Student: The target is a heme NO-binding domain-containing protein from an unclassified Shimia.

Target sequence: MKGIVFVELVRMAESALGEDVVDEILDKTELESDGAFSVVGNYPCRELLTIVEAIGARVKVPVEDLHEQFGQWMFARFVESYPVFFEGKTDGFDMLESIENQVHVEVRKLYPEVELPSFTTERLSADQFKMVYDSERPLHHFCKGMIQSCMEHFQQEVDLQMVDRSQGGRFTAEFTLQKAA

Starting minibinder: GKSSRELFEELLSEVADVLSDEDIEDARRAFERQVKKGKPESILDGLKEAKYFKEYGLDPREVLALVAFLIQ

Predicted complex (target, then binder):
Amino acid sequence: MKGIVFVELVRMAESALGEDVVDEILDKTELESDGAFSVVGNYPCRELLTIVEAIGARVKVPVEDLHEQFGQWMFARFVESYPVFFEGKTDGFDMLESIENQVHVEVRKLYPEVELPSFTTERLSADQFKMVYDSERPLHHFCKGMIQSCMEHFQQEVDLQMVDRSQGGRFTAEFTLQKAA
Amino acid sequence: GKSSRELFEELLSEVADVLSDEDIEDARRAFERQVKKGKPESILDGLKEAKYFKEYGLDPREVLALVAFLIQ
Repeated sequence: MKGIVFVELVRMAESALGEDVVDEILDKTELESDGAFSVVGNYPCRELLTIVEAIGARVKVPVEDLHEQFGQWMFARFVESYPVFFEGKTDGFDMLESIENQVHVEVRKLYPEVELPSFTTERLSADQFKMVYDSERPLHHFCKGMIQSCMEHFQQEVDLQMVDRSQGGRFTAEFTLQKAA
Repeated sequence: GKSSRELFEELLSEVADVLSDEDIEDARRAFERQVKKGKPESILDGLKEAKYFKEYGLDPREVLALVAFLIQ
């Protein structure tokens, strides 16, 4: 996992808790990196999960909620860094549909052998949209946070439901987005 | 050949103009910890990657942010 993910997680945590609290958490957490992350580094996804668990234990917040908040944080960074992927999108459903067909294509040009999460989408009706996250990584709550921020970016009120269908070492989540009445 | 530290300083100097001061400090700190553990390769490979993107006119921070968004 790219080090910028870890740098941004620490920044989000420092923004919420202050540097002294985050330093204490990282000092007490056994990490191969010793909490010394760099945007140019690469680190195991397990270290991300371990840090989120440590934060959750300290502040008594469920890890699922922290992953969702981090997904929202990272979406804001994506908007800032890649506004070109939002050009020509008319709404959040258009954006969500484009992830597999446009954004993943660009990543594979840079990293031809990278393993990426699978995102399949379906327009169920004029008012209902379905998206399926499938990956080796347990980041479906992070994905939920990103979806929430995507719809907010396009100022679309939706009811978002997630159903966990993970099995066989794969993490699969079905997201149903229903337009508000 | 060059030592890991000599290679680190050379690679860092070649991409320092596209990194923030904080990114540079983070890279130095991470490198020192990896050297202590006999594992400097991850930071060196990451710096070579950043240099490659820069040579092709790509912003390394934007590329890394894109990859971080999608590798979840």

All structures and changes in binding here are computed, not measured.

The first design makes K37R and V63R. Binder K37 pairs with target D34 and hydrogen-bonds to the E32 backbone, while V63 rests on target L110. What is the expected outcome?

Tutor: Binding is likely impaired, so the starting design remains the baseline. R37 keeps the backbone bond but loses the salt bridge, and R63 leaves L110 and only grazes target Y82. Either loss could be responsible.

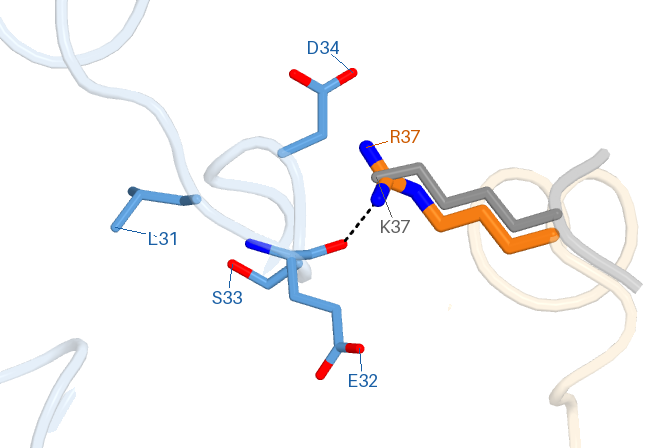
K37R beside target E32 and D34, with the old side chain gray, the new one orange and target residues blue. These views use one predicted model apiece and draw its polar contacts as dashes; a bond that most other predictions lack is treated as absent in the text.

Student: Binder A30, in helix 2, lightly touches target A36, S38 and Y43. Where does A30R land?

Tutor: Far below the baseline, with no reliable bound arrangement predicted. Arginine probably needs more room than this spot offers.

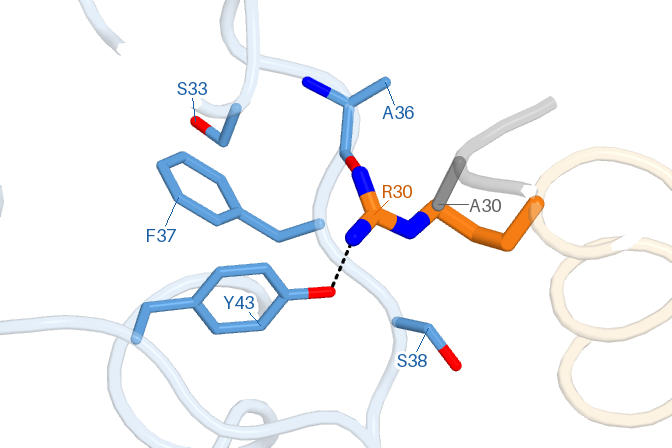
A30R with target A36, S38 and Y43.

Student: L70, in the binder's helix 4, lies against target V103, H104 and V107. How does L70A affect the bound state?

Tutor: It is predicted to be stabilised, making this the baseline. A70 keeps V107 and hydrogen-bonds to H104 through its backbone, while binder V67 gains V107 and F69 gains V103. A smaller side chain may let the helix settle closer.

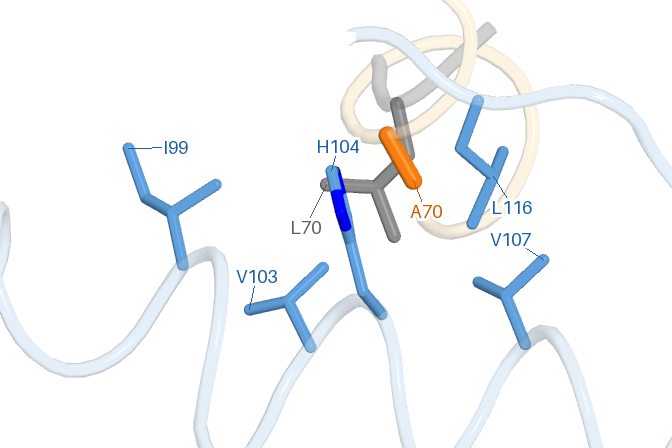
L70A with target V103, H104 and V107.

Student: Next come A30R, L47M and F69V. A30 skims target A36 to S38, L47 meets target V40, and F69 sits among target F75, F78, M95, I99, V103 and M146. What is expected?

Tutor: Binding is likely greatly impaired, and no convincing complex emerges. A30R already does that alone, so this says little about the other replacements.

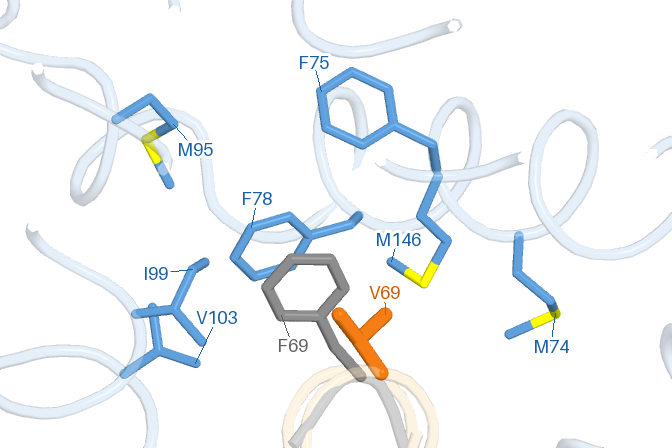
F69V with target F75, F78, M95, I99, V103 and M146.

Student: Binder E22 forms a salt bridge with target R11. E49 forms one with target K2 and hydrogen-bonds to Y111. Where does E22Q with E49Y land?

Tutor: Below the baseline in the predictions. Q22 has no lasting partner, Y49 merely leans on Y111, and binder L64 loses K2. Removing the acids that face these basic residues probably hurts, though their shares cannot be separated.

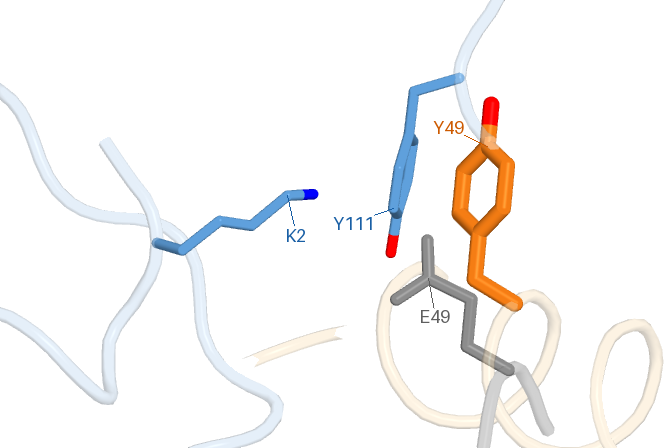
E49Y with target K2 and Y111.

Student: Binder D23 touches target V39, R33 pairs with target D34 and touches A36, and A68 brushes target I4, V5 and M74. What do D23E, R33K and A68G do to the bound state?

Tutor: The predictions have it stabilised, and all are carried forward. E23 stays on V39, K33 touches D34 and A36 without the salt bridge, and G68 makes only faint contacts. Binder F69 shifts from target V103 and M146 to M74 and R77, and L66 gains a backbone bond to target Y82. Glycine may let helix 4 reseat, but no replacement is tested alone.

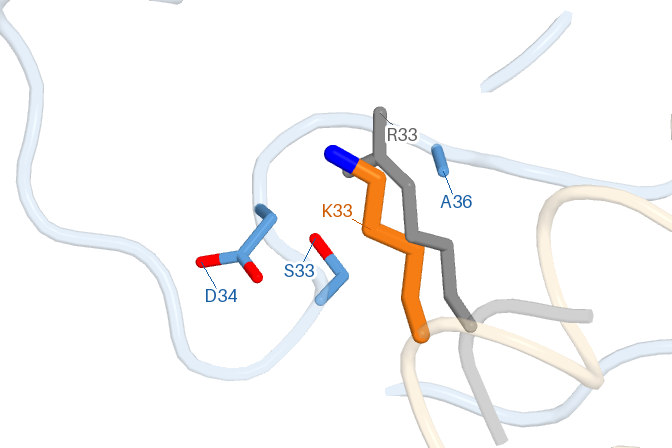
R33K with target D34 and A36.

Student: A30 still only skims target A36, F37, S38 and Y43. What is the expected outcome of A30N?

Tutor: Binding is likely much impaired, even though N30 hydrogen-bonds to Y43 and the A36 backbone. Farther away, binder L66 loses its bond to target Y82, and F69 loses M74 and R77. Fitting a larger residue here may shift the whole binder, costing more than the new bonds return.

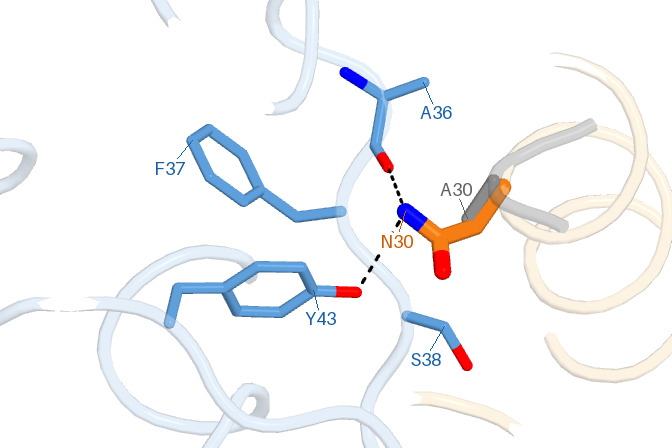
A30N with target A36, F37, S38 and Y43.

Student: In helix 4, E62 lies against target Y82 and bonds to it through the backbone, while L64 touches target K2 and V40. Where does E62S with L64V land?

Tutor: It is predicted to fall below the baseline. S62 keeps both interactions, but V64 trades its partners for target I4, and binder L66 and F69 lose contacts with Y82. Valine's shorter reach and poorer fit to helices could contribute, as could the serine.

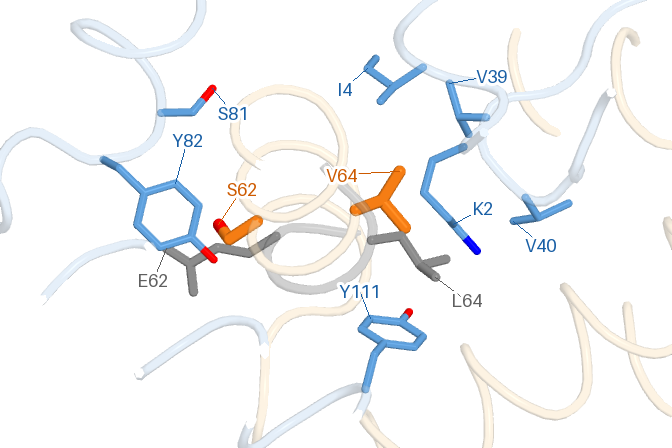
L64V and E62S with target K2, I4, V40 and Y82.

Student: At the binder's C-terminus, I71 touches target V114 and makes a backbone bond to R137. Q72 lies against target V5, L139 and F142. How do I71E and Q72L affect the bound state?

Tutor: It is predicted to be stabilised, and this becomes the baseline. E71 adds a salt bridge to R137, a bond to the target K2 backbone and contact with M1. L72 nestles among target M1, V5, M74 and F142, and binder A70 reaches target L116. An acid beside arginine and a leucine among nonpolar residues both make sense, so either or both may help.

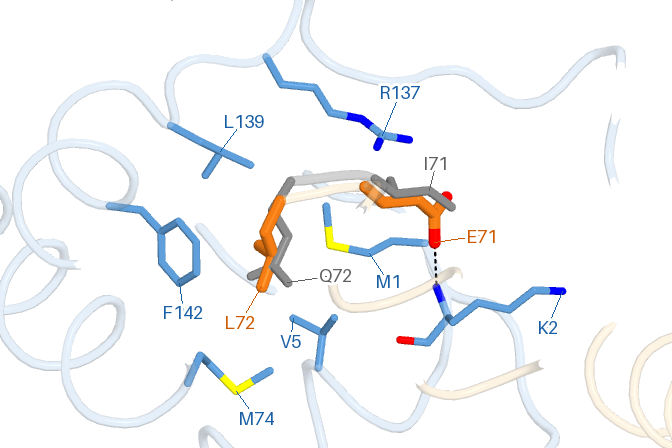
Q72L and I71E with target M1, K2, V5, M74, R137 and F142.

Student: Binder E49 still holds target K2 and Y111, and A70 touches target V107 and L116. What is expected from E49N with A70L?

Tutor: Binding is likely impaired. N49 keeps the hydrogen bond to Y111 but has no charge to pair with K2. L70 returns to target V103 and H104 and gives up L116. Since alanine outranks leucine in the earlier single replacement, bulk is a suspect alongside the missing salt bridge.

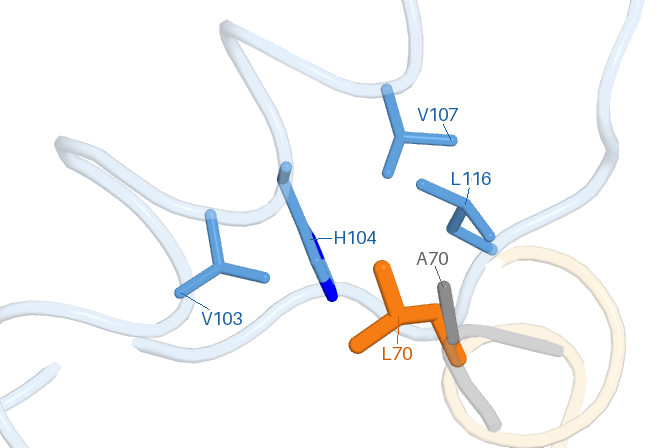
A70L with target V103, H104, V107 and L116.

Student: Two binder loop residues make only glancing contact, L19 with target V39 and V40, and L58 with target L110. Where does L19E with L58I land?

Tutor: Far below the baseline, by prediction. E19 hardly meets V40, I58 has no steady partner, and binder A65, L66 and F69 each lose a contact. A charge beside valines may be unfavourable, or these leucines may support the binder's fold. Their slight contacts alone do not explain such a drop.

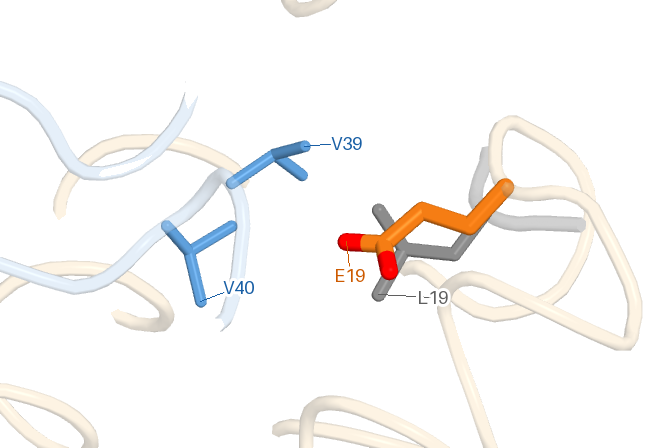
L19E with target V39 and V40.

Student: Binder A30 now rests on target A36, and K39 forms a salt bridge with target E32. How do A30N and K39M affect the bound state?

Tutor: It is predicted to be destabilised. N30 again bonds to A36 and Y43, while uncharged M39 scarcely reaches E32. Asparagine's earlier result makes it a likely contributor, and the lost charge pair may matter too.

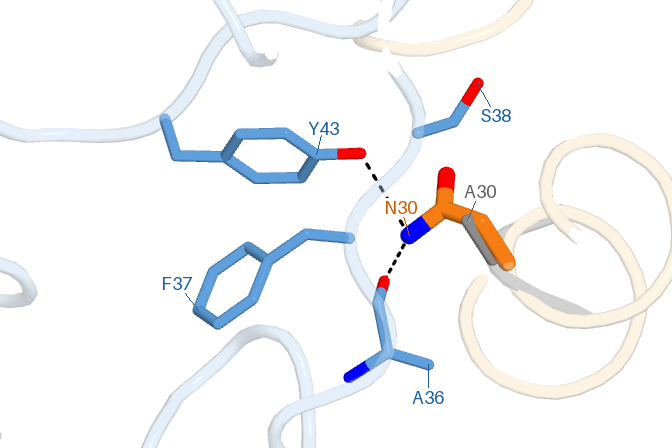
A30N with target A36 and Y43.

Student: K33R, E71I and L72Q restore starting residues. K33 touches target D34 and A36, E71 pairs with target R137, and L72 sits among target M1, V5, M74 and F142. What is expected?

Tutor: Binding is likely impaired. R33 regains its salt bridge to D34, but I71 touches only M1, and Q72 only F142 and M146. Binder V67 and A70 also lose contacts. This fits the idea that the C-terminal pair matters more than that salt bridge.

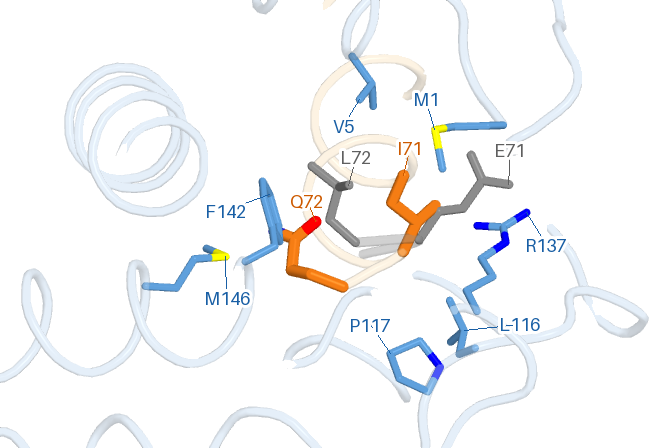
L72Q and E71I with target M1, V5, R137, F142 and M146.

Student: Binder V67 touches target K2, V107 and Y111, and A70 touches V107 and L116. Where does V67A with A70F land?

Tutor: Below the baseline in the model. A67 loses V107, and F70 spreads across target I99, V103, H104 and V107 but leaves L116. As with leucine, bulk at 70 may hold the helix away, although trimming V67 could also be costly.

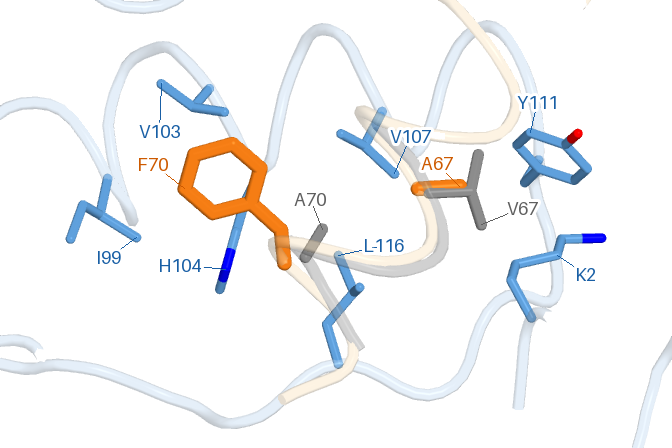
A70F and V67A with target K2, I99, V103, H104, V107 and L116.

Student: Binder L19 only grazes target V39 and V40, and Q34 is in faint contact with target Y43. What do L19F and Q34L do to the bound state?

Tutor: It is predicted to be stabilised, giving a new baseline. F19 lies firmly against both valines, L34 and binder K39 press against target E32, and binder S42 gains a backbone bond with target N42. The larger ring plausibly fills a nonpolar gap, though L34 may share the credit.

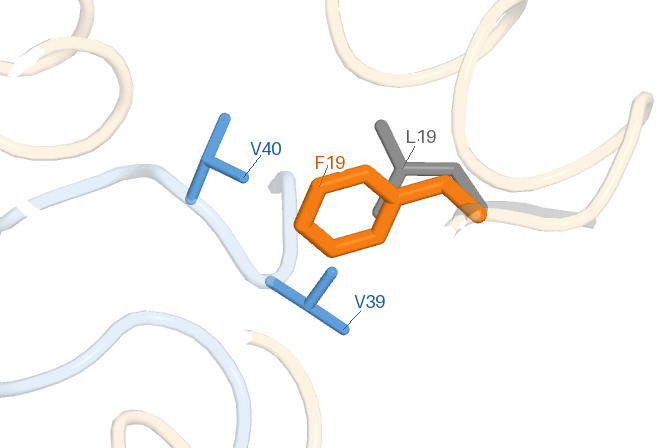
L19F with target V39 and V40.

Student: Binder D26 brushes target F37 and S38, F69 lies against target M74, R77, F78 and Y82, and L72 keeps its nonpolar neighbours. What is expected from D26N, F69H and L72V?

Tutor: Binding is likely comparable, so the baseline stays. N26 remains peripheral, H69 keeps the same partners, and V72 exchanges target M74 for L139. Keeping a ring at 69 and a nonpolar residue at 72 may be enough, though opposing effects could cancel.

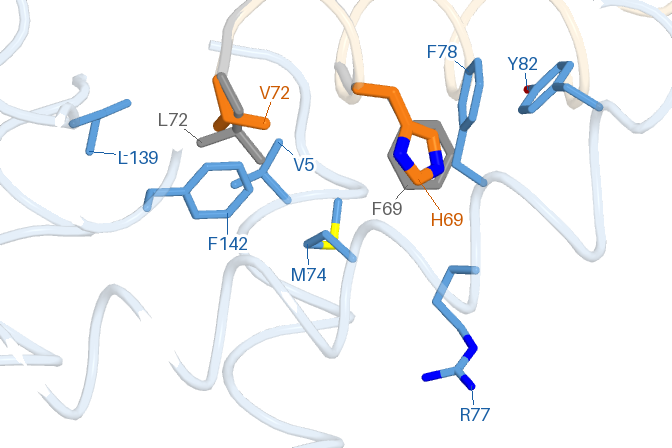
L72V and F69H with target M74, R77, F78, Y82, L139 and F142.

Student: Which design is best overall, and what does this target want?

Tutor: The best carries L19F, D23E, R33K, Q34L, A68G, L70A, I71E and Q72L. It is predicted to bind far better than the start, with a confidently modelled interface.

Final sequence: GKSSRELFEELLSEVADVFSDEEIEDARRAFEKLVKKGKPESILDGLKEAKYFKEYGLDPREVLALVGFAEL

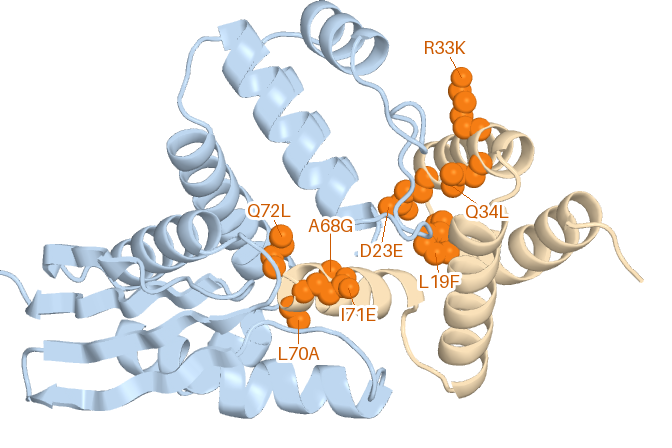
The final complex, with the target pale blue, the binder pale orange and side chains that differ from the start as orange spheres.

Tutor: The predictions favour a close-fitting helix 4. That means nonpolar binder residues at 63, 64, 66 and 67, a ring at 69 against target M74 and F78, alanine at 70 beside target V107, and a nonpolar residue at 72 near target V5 and F142. They also favour a large nonpolar side chain at binder 19, over target V39 and V40.

Around these contacts, the preferred designs match charges: binder E49 with target K2, E71 with target R137, and K37 and K39 with target D34 and E32. Most of these preferences come from combined replacements, so they are less certain individually.

The clearest things to avoid are arginine or asparagine in place of binder A30 and bulk at 70. Designs that put an acid at 19 or remove the acid at 49 also fare worse. At 30 and 70, the predictions favour a small side chain even when a larger one makes more contacts.